Designing an antibody against a heavy-metal-associated domain

Our target was a heavy-metal-associated domain-containing protein from Sphingobacterium sp. The site spanned neighbouring loops, strands and helices, along with the amino terminus, and was rich in acidic side chains.

Here is the target sequence: MESKELQFKTNLNCAGCVSKVSADLNSVDGIREWHVDTTHADKILTVKSEGVSEEEIIEMIKKKGFRAFGL

We began with this antibody Fv: VH: EVQLVQSGAEVKKPGESLKISCKGSGYTFTKHYLGWVRQMPGKGLEWMGIIYPRKSNTRYSPSFQGQVTISADKSISTAYLQWSSLKASDTAMYYCARTKGNPQEMVFWGQGTLVTVSS VL: DIVMTQSPDSLAVSLGERATINCKSSQSLVAEISGRNYLAWYQQKPGQPPKLLIYWASERASGVPDRFSGSGSGTDFTLTISSLQAEDVAVYYCQQRYDYPYTFGQGTKVEIK

Computed backbone of the complex, before any changes:
């Protein structure tokens, strides 16, 4: 398994929005760590991923009513 | 609710093959890494390796690379630890453990499988 | 491989007294993205599988009594049992989960004096 840094543009505008996706992101072991910069205009989600695709992460965000686009 | 149930104790002779199992229930098997830990009699814990069952991706400690095979059958939510030729030094307790996600601590542990290899 | 070194190897403590176990890693365990320390503590009683006590160096796992606390950052970590109980007699292990292989410390045996 090789880890990758993945980045996403999101609409996770606030800490409350981030908390709504937090449980799902924390539930998948291949998501080694993550952070959302809500002060950035694009609300950048950064993920250290092992064996979890960009598509899988986007779907997790979408399931909670938000959007993410891979950078 | 989450349970890891391991196969029963084994008594084997050097040179024999062995495959022990760890069946997960109460969670989505493919969502979590499952690790194997060895504990030799009277000794500490040794991390052997992990599998991510979704893709059958494995990672081994260098000490165990080439010595064992870690695998999974996701259709029956079961992980395996396998030797092609046992040595007396393989005598140990073997635990499987599932991580909690992120953080990736080993929260759920199987009951252990005692493997005894003697001539 | 990240080497995890515990001290002491064994420790005898009177009931109700403080037990302190140290763990040192050969490199920093601070994650670059999250800022967390990827250090865990486990308790193992004879004949039982290990039990998670502490994750992220200082967070107690669910159901773990308040007398257990973790501290430290970077390379130096401590598990403290503030008032040792009879049921706390066990071997304690630190483990790093910063990078593969996820190595354990050699263990610290805690006994009642």
């Amino acid at each position: 398994m090789e880890s990758k840094e993945l980045q996403f543009k999101t609409n996770l505008n606030c800490a409350g929005c981030v908390s709504k996706v937090s449980a799902d992101l924390n539930s998948v072991d291949g998501i080694r760590e993550w952070h959302v910069d809500t002060t950035h205009a694009d609300k950048i989600l950064t993920v250290k991923s092992e064996g979890v695709s960009e598509e899988e992460i986007i779907e997790m965000i979408k399931k909670k009513g938000f959007r993410a686009f891979g950078l | 609710e989450v349970q890891l149930v391991q196969s029963g104790a084994e008594v084997k002779k050097p040179g024999e093959s062995l495959k022990i199992s760890c069946k997960g229930s109460g969670y989505t098997f493919t969502k979590h890494y499952l690790g194997w830990v060895r504990q030799m009699p009277g000794k500490g814990l040794e991390w052997m390796g992990i599998i991510y069952p979704r893709k059958s991706n494995t990672r081994y400690s260098p000490s165990f690379q080439g010595q064992v095979t870690i695998s999974a059958d996701k259709s029956i939510s079961t992980a395996y630890l396998q030797w092609s030729s046992l040595k007396a030094s393989d005598t140990a307790m073997y635990y499987c453990a599932r991580t909690k996600g992120n953080p990736q601590e080993m929260v759920f542990w199987g009951q252990g499988t005692l493997v005894t290899v003697s001539s | 491989d990240i080497v995890m070194t515990q001290s002491p190897d064994s420790l005898a403590v009177s009931l109700g007294e403080r037990a302190t176990i140290n763990c040192k890693s050969s490199q920093s365990l601070v994650a670059e993205i999250s800022g967390r320390n990827y250090l865990a503590w486990y308790q193992q009683k004879p004949g039982q599988p290990p039990k998670l006590l502490i994750y992220w160096a200082s967070e107690r796992a669910s159901g773990v009594p308040d007398r257990f606390s973790g501290s430290g950052s970077g390379t130096d970590f401590t598990l403290t049992i503030s008032s040792l109980q009879a049921e706390d007699v066990a071997v304690y292990y630190c483990q790093q989960r910063y990078d593969y292989p996820y190595t354990f410390g050699q263990g610290t045996k805690v006994e009642i004096k």

Every structure and binding outcome here was predicted by computer, and none was measured in an experiment. Residues are numbered sequentially along each chain, without an antibody numbering scheme.

In the starting model, the heavy chain surrounded target Asp29, while the light chain met target Arg32 and Glu33. Both reached target Glu50. At each step, a script made substitutions in the best design so far, which I will call the incumbent.

Step one changed heavy-chain tyrosine 33 to phenylalanine and light-chain alanine 31 to glycine. Set against the starting design, this variant was a stronger predicted binder, and it became the incumbent. Losing the hydroxyl removed hydrogen bonds to target Glu50, but the ring now rested against that residue, and heavy-chain Arg59 gained a salt bridge to it. Light-chain position 31 only grazed target Glu33, before and after. The rearrangement may have helped, though neither substitution was tested alone.

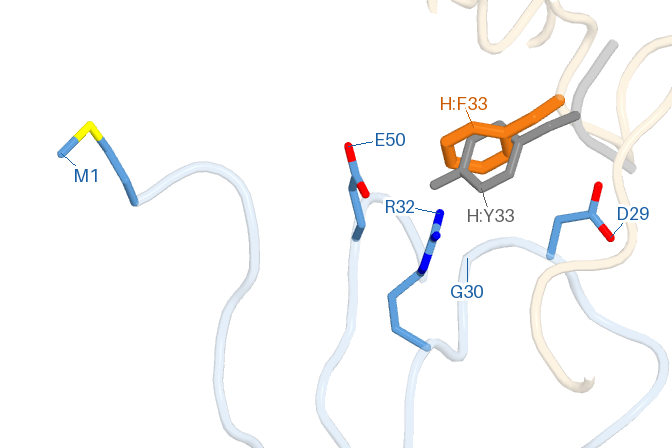
Heavy-chain tyrosine 33 to phenylalanine, with the old side chain gray, the new one orange, and target residues including Asp29 and Glu50 blue. The close-ups each come from a single predicted structure, whose polar contacts are dashed; the discussion ignores those that don't recur across predictions.

Step two changed heavy-chain histidine 32 to lysine and phenylalanine 33 to glutamine. This variant was modelled as a weaker binder than the incumbent. Both original rings had lain against target Asp29, with the histidine also hydrogen bonding to it. The variant could not be placed reliably, so we can only infer that flexible side chains enclosed the aspartate less well.

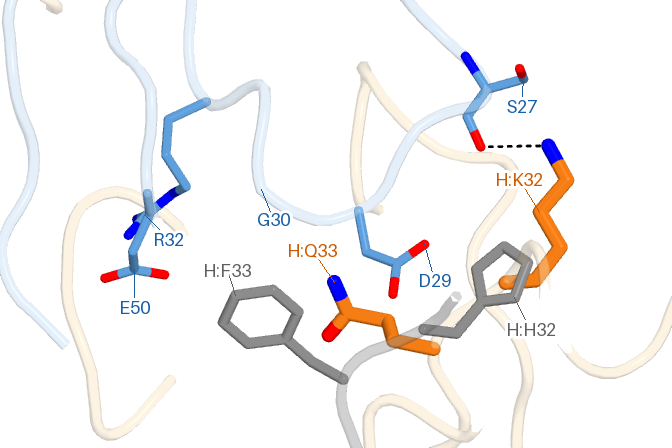
Heavy-chain histidine 32 to lysine and phenylalanine 33 to glutamine, with target Asp29, Gly30 and Glu50.

Step three changed light-chain tyrosine 100 to tryptophan, and predicted affinity decreased. The tyrosine had leaned on target Glu50 and hydrogen bonded to it, whereas tryptophan made no lasting contact. Heavy-chain His32 also lost its hold on target Asp29. Perhaps the larger ring could not position a donor where the hydroxyl had been.

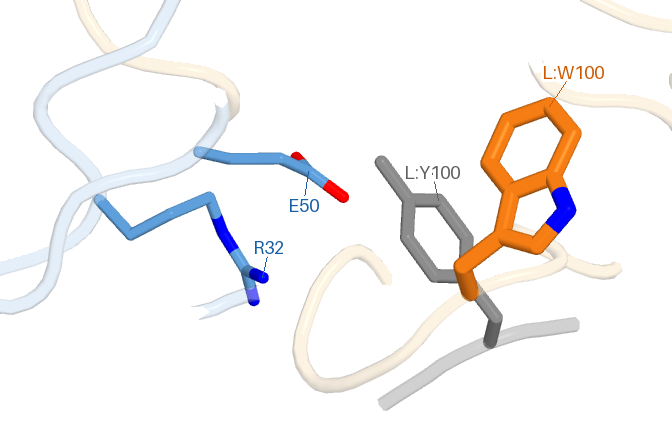
Light-chain tyrosine 100 to tryptophan, with target Arg32 and Glu50.

Step four changed light-chain tyrosine 100 to phenylalanine and tyrosine 102 to glutamate. The pair was highly unfavorable for computed binding. The tyrosines had hydrogen bonded to target Glu50 and Arg32, respectively, and no dependable structure emerged without them. Removing a donor and adding negative charge near an acidic site were both plausible costs.

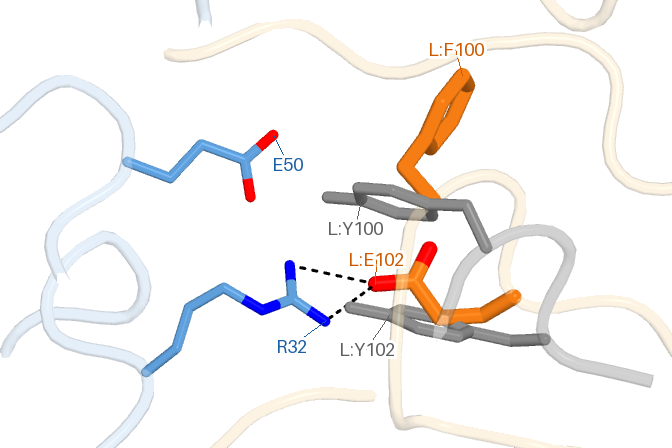
Light-chain tyrosine 100 to phenylalanine and tyrosine 102 to glutamate, with target Arg32 and Glu50.

Step five changed heavy-chain lysine 55 to aspartate. Predicted binding surpassed that of the incumbent, and the substitution was kept. Lysine had merely brushed target Gly51, and aspartate made no steady contact, so the local contacts did not explain the gain. The effect may have been indirect: heavy-chain Asn102 acquired a hydrogen bond to the backbone of target Ile31 and settled against target Arg32.

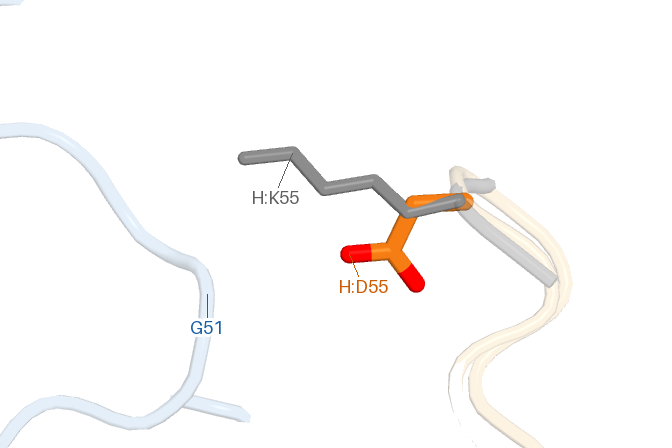
Heavy-chain lysine 55 to aspartate, with target Gly51.

Step six changed heavy-chain arginine 59 to valine and light-chain aspartate 99 to tyrosine. Built from the incumbent, this variant was predicted to be much the weaker binder. Arginine had lightly touched target Met1, Glu2 and Glu50, while valine sat against Met1 alone. The new tyrosine skimmed target Arg32, where aspartate had made no stable contact. Heavy-chain Phe33 and Tyr52 lost their packing against target Glu50 and Gly51, respectively. Removing a positive charge near Glu50 may have contributed.

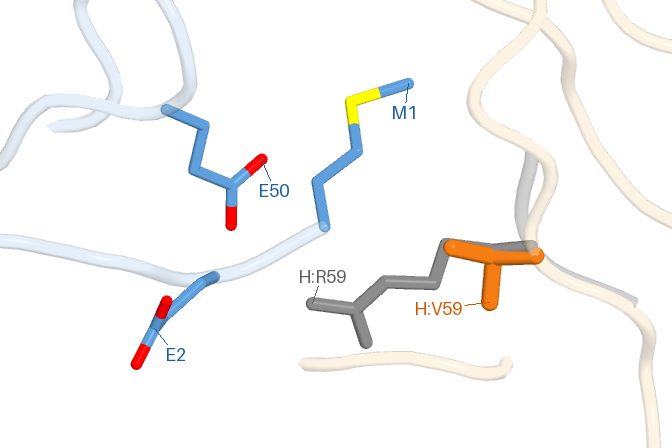
Heavy-chain arginine 59 to valine, with target Met1, Glu2 and Glu50.

Step seven changed heavy-chain asparagine 57 to tyrosine and light-chain tyrosine 100 to arginine. Compared with the incumbent, this was a far weaker predicted binder. The asparagine had scarcely reached target Glu2, while the original tyrosine had engaged target Glu50. You might expect arginine to suit a glutamate, but it could not reproduce the ring's shape. With no trustworthy model of the complex, the cause remained uncertain.

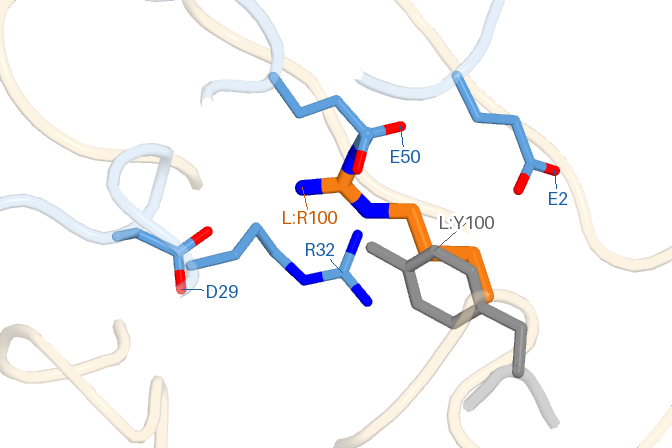
Light-chain tyrosine 100 to arginine, with target Glu2, Asp29, Arg32 and Glu50.

Step eight changed heavy-chain lysine 31 to serine and light-chain glutamate 32 to serine. This variant was computed to be a stronger binder than the incumbent and replaced it. The heavy-chain position stayed in faint contact with target Asp29, and the light-chain position kept its backbone hydrogen bond to target Glu33. These contacts explained little, though removing a negative charge beside Glu33 may have eased repulsion.

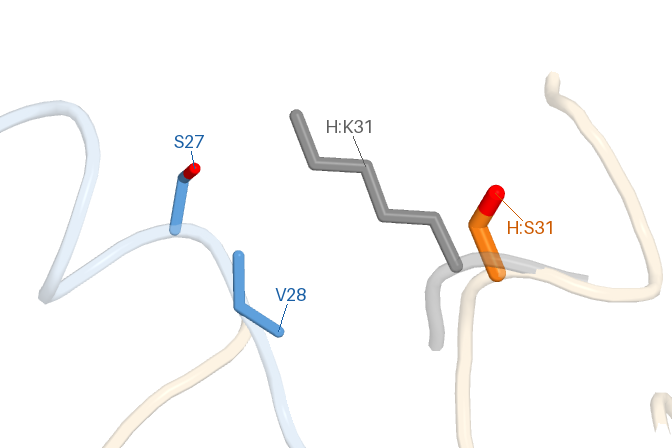
Heavy-chain lysine 31 to serine, with target Ser27 and Val28.

Step nine changed heavy-chain asparagine 102 to isoleucine, and expected affinity fell. The backbone hydrogen bond to target Asn26 survived, but the hydrogen bond and packing with target Ile31 disappeared. Light-chain Ser32 also lost its bond to target Glu33. A polar amide probably suited this exposed target backbone better than a hydrocarbon did.

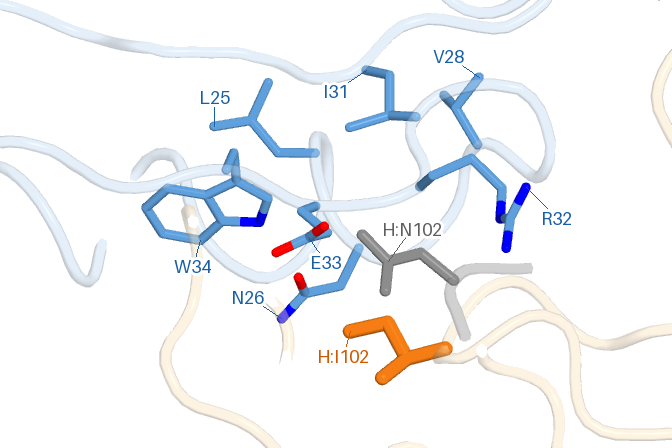
Heavy-chain asparagine 102 to isoleucine, with target Asn26, Ile31 and Arg32.

Step ten combined heavy-chain asparagine 102 to isoleucine with proline 103 to histidine. Together they were roughly neutral for predicted binding, so the incumbent stayed. Isoleucine still lacked the hydrogen bond to target Ile31, but now lay along target Ile31 through Trp34 as well as Asn26. Neither proline nor histidine held a target contact. Comparison with step nine suggested that histidine offset the cost of isoleucine, perhaps by letting the loop settle differently.

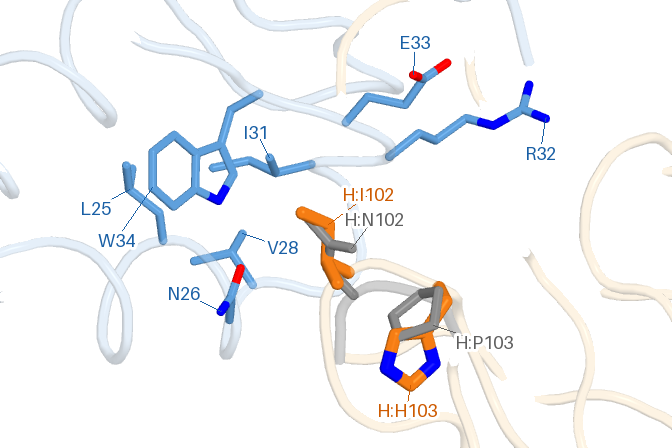
Heavy-chain asparagine 102 to isoleucine and proline 103 to histidine, with target Asn26 and Ile31 through Trp34.

Step eleven changed heavy-chain arginine 59 to tyrosine and light-chain isoleucine 33 to threonine. Modelled binding trailed far behind that of the incumbent. There, the arginine had bonded to the backbone of target Met1 and formed a salt bridge with Glu50, while the isoleucine had covered target Glu33, Trp34, His35, Thr46 and Lys48. The variant found no convincing placement, and the loss of either charge or hydrophobic surface could have been responsible.

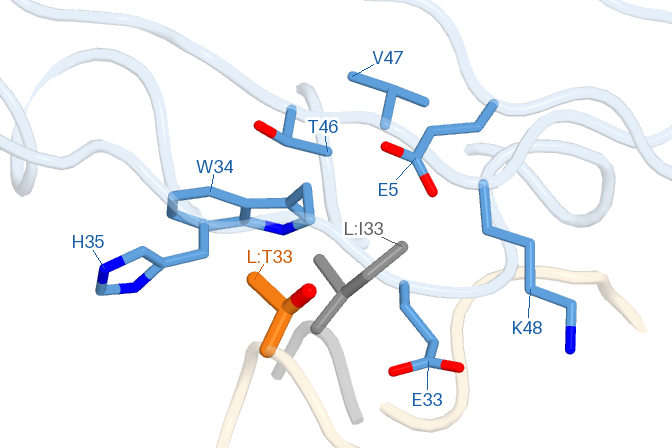
Light-chain isoleucine 33 to threonine, laid onto the earlier design's pose, with target Glu33, Trp34, His35, Thr46 and Lys48.

Step twelve changed heavy-chain proline 103 to histidine and glutamine 104 to glycine. Made from the incumbent, this variant was the stronger predicted binder, and both substitutions were carried forward. Histidine just reached target Asn26, while glycine gave up the glutamine's hydrogen bond and packing with target Asp29. Direct contacts did not account for the improvement, although a more flexible loop might have fitted with less strain.

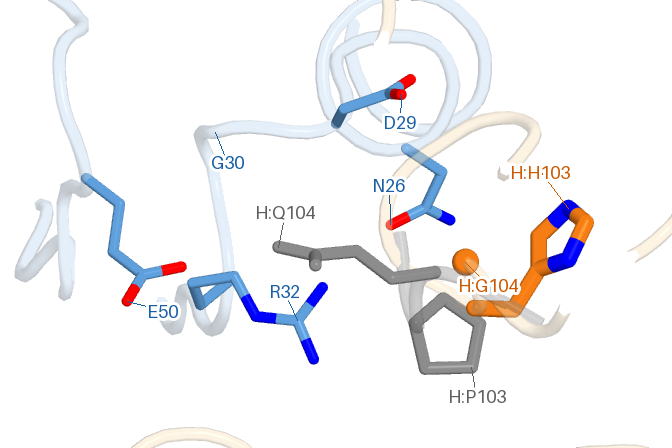
Heavy-chain proline 103 to histidine and glutamine 104 to glycine, with target Asn26 and Asp29.

Step thirteen changed heavy-chain glycine 101 to histidine and light-chain isoleucine 33 to phenylalanine. Against the incumbent, this was a much weaker binder in the prediction. The glycine's backbone had hydrogen bonded to target Asp29, and the isoleucine had fitted against the target's strands. Either new ring could have caused crowding, but the structure was too uncertain to tell.

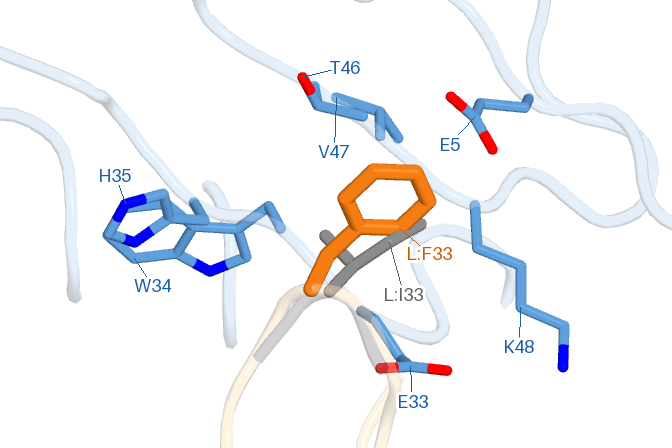
Light-chain isoleucine 33 to phenylalanine, laid onto the earlier design's pose, with target Glu33, Trp34, His35, Thr46 and Lys48.

Step fourteen changed heavy-chain histidine 32 to tyrosine and asparagine 102 to glycine. This variant was modelled as a far weaker binder than the incumbent. Tyrosine only glanced off target Ser27 and Asp29, losing the histidine's hydrogen bond. Glycine made backbone bonds to target Val28 and Asp29 but abandoned Asn26, Ile31 and Arg32. The new bonds apparently could not make up for what was lost.

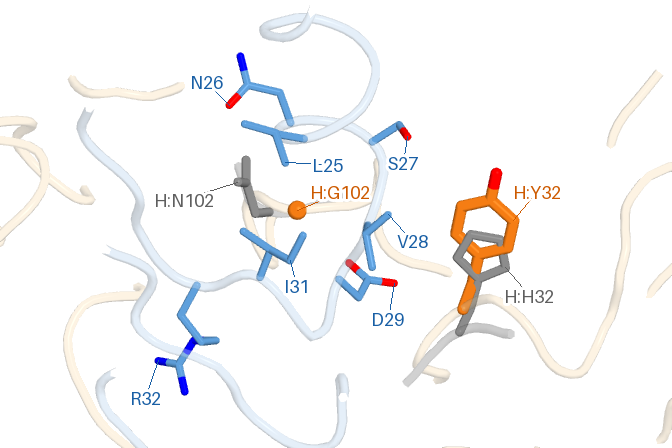
Heavy-chain histidine 32 to tyrosine and asparagine 102 to glycine, with target Asn26, Val28, Asp29 and Ile31.

Step fifteen changed light-chain glycine 31 to asparagine and tyrosine 38 to tryptophan, and predicted affinity dropped sharply. Glycine had hardly touched target Glu33, while tyrosine had pressed against it and hydrogen bonded to the backbone of target Arg32. No reliable arrangement emerged, leaving added bulk and the missing hydroxyl as possible explanations.

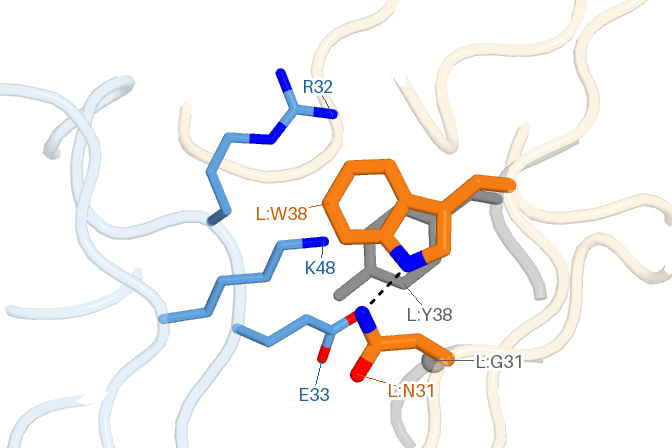
Light-chain glycine 31 to asparagine and tyrosine 38 to tryptophan, with target Arg32, Glu33 and Lys48.

The best design overall came from step twelve. It was predicted to bind far better than the start, with a confidently modelled interface. Its new residues were heavy-chain Ser31, Phe33, Asp55, His103 and Gly104, and light-chain Gly31 and Ser32.

Here is its sequence: VH: EVQLVQSGAEVKKPGESLKISCKGSGYTFTSHFLGWVRQMPGKGLEWMGIIYPRDSNTRYSPSFQGQVTISADKSISTAYLQWSSLKASDTAMYYCARTKGNHGEMVFWGQGTLVTVSS VL: DIVMTQSPDSLAVSLGERATINCKSSQSLVGSISGRNYLAWYQQKPGQPPKLLIYWASERASGVPDRFSGSGSGTDFTLTISSLQAEDVAVYYCQQRYDYPYTFGQGTKVEIK

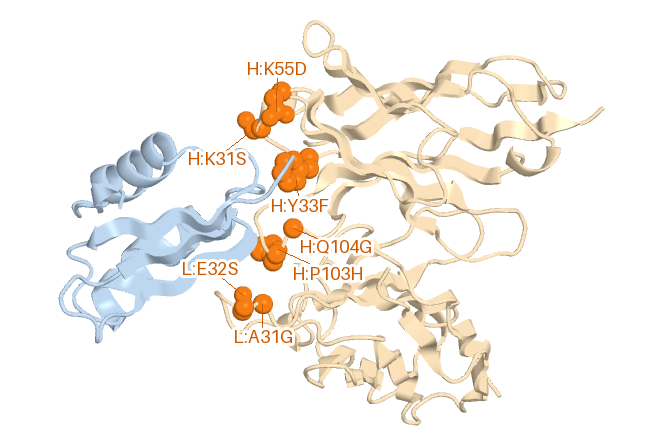
The whole final complex, with the target pale blue, the binder pale orange, and side chains that differ from the start as orange spheres.

So what did this target want? On the heavy chain, the predictions favored His32 and Phe33 as rings against target Asp29, supported by hydrogen bonds from Thr99 and the Gly101 backbone. They favored the amide of heavy-chain Asn102 beside target Asn26 and Ile31, and the positive charge of heavy-chain Arg59 near target Met1 and Glu50. On the light chain, they favored branched, hydrophobic Ile33 against the target's strands, with Tyr38 and Tyr100 offering hydroxyls to the target's Arg32 backbone and Glu50.

The predicted gains came mostly with smaller side chains around these anchors. The changes to avoid, by these predictions, were swapping the anchors for bulkier rings or stripping away their polar groups, with the hydroxyl at heavy-chain position 33 a dispensable exception. Because most substitutions came in pairs, the clearest individual preferences among the anchors were for light-chain Tyr100 over tryptophan and heavy-chain Asn102 over isoleucine, and even the latter depended on its neighbour.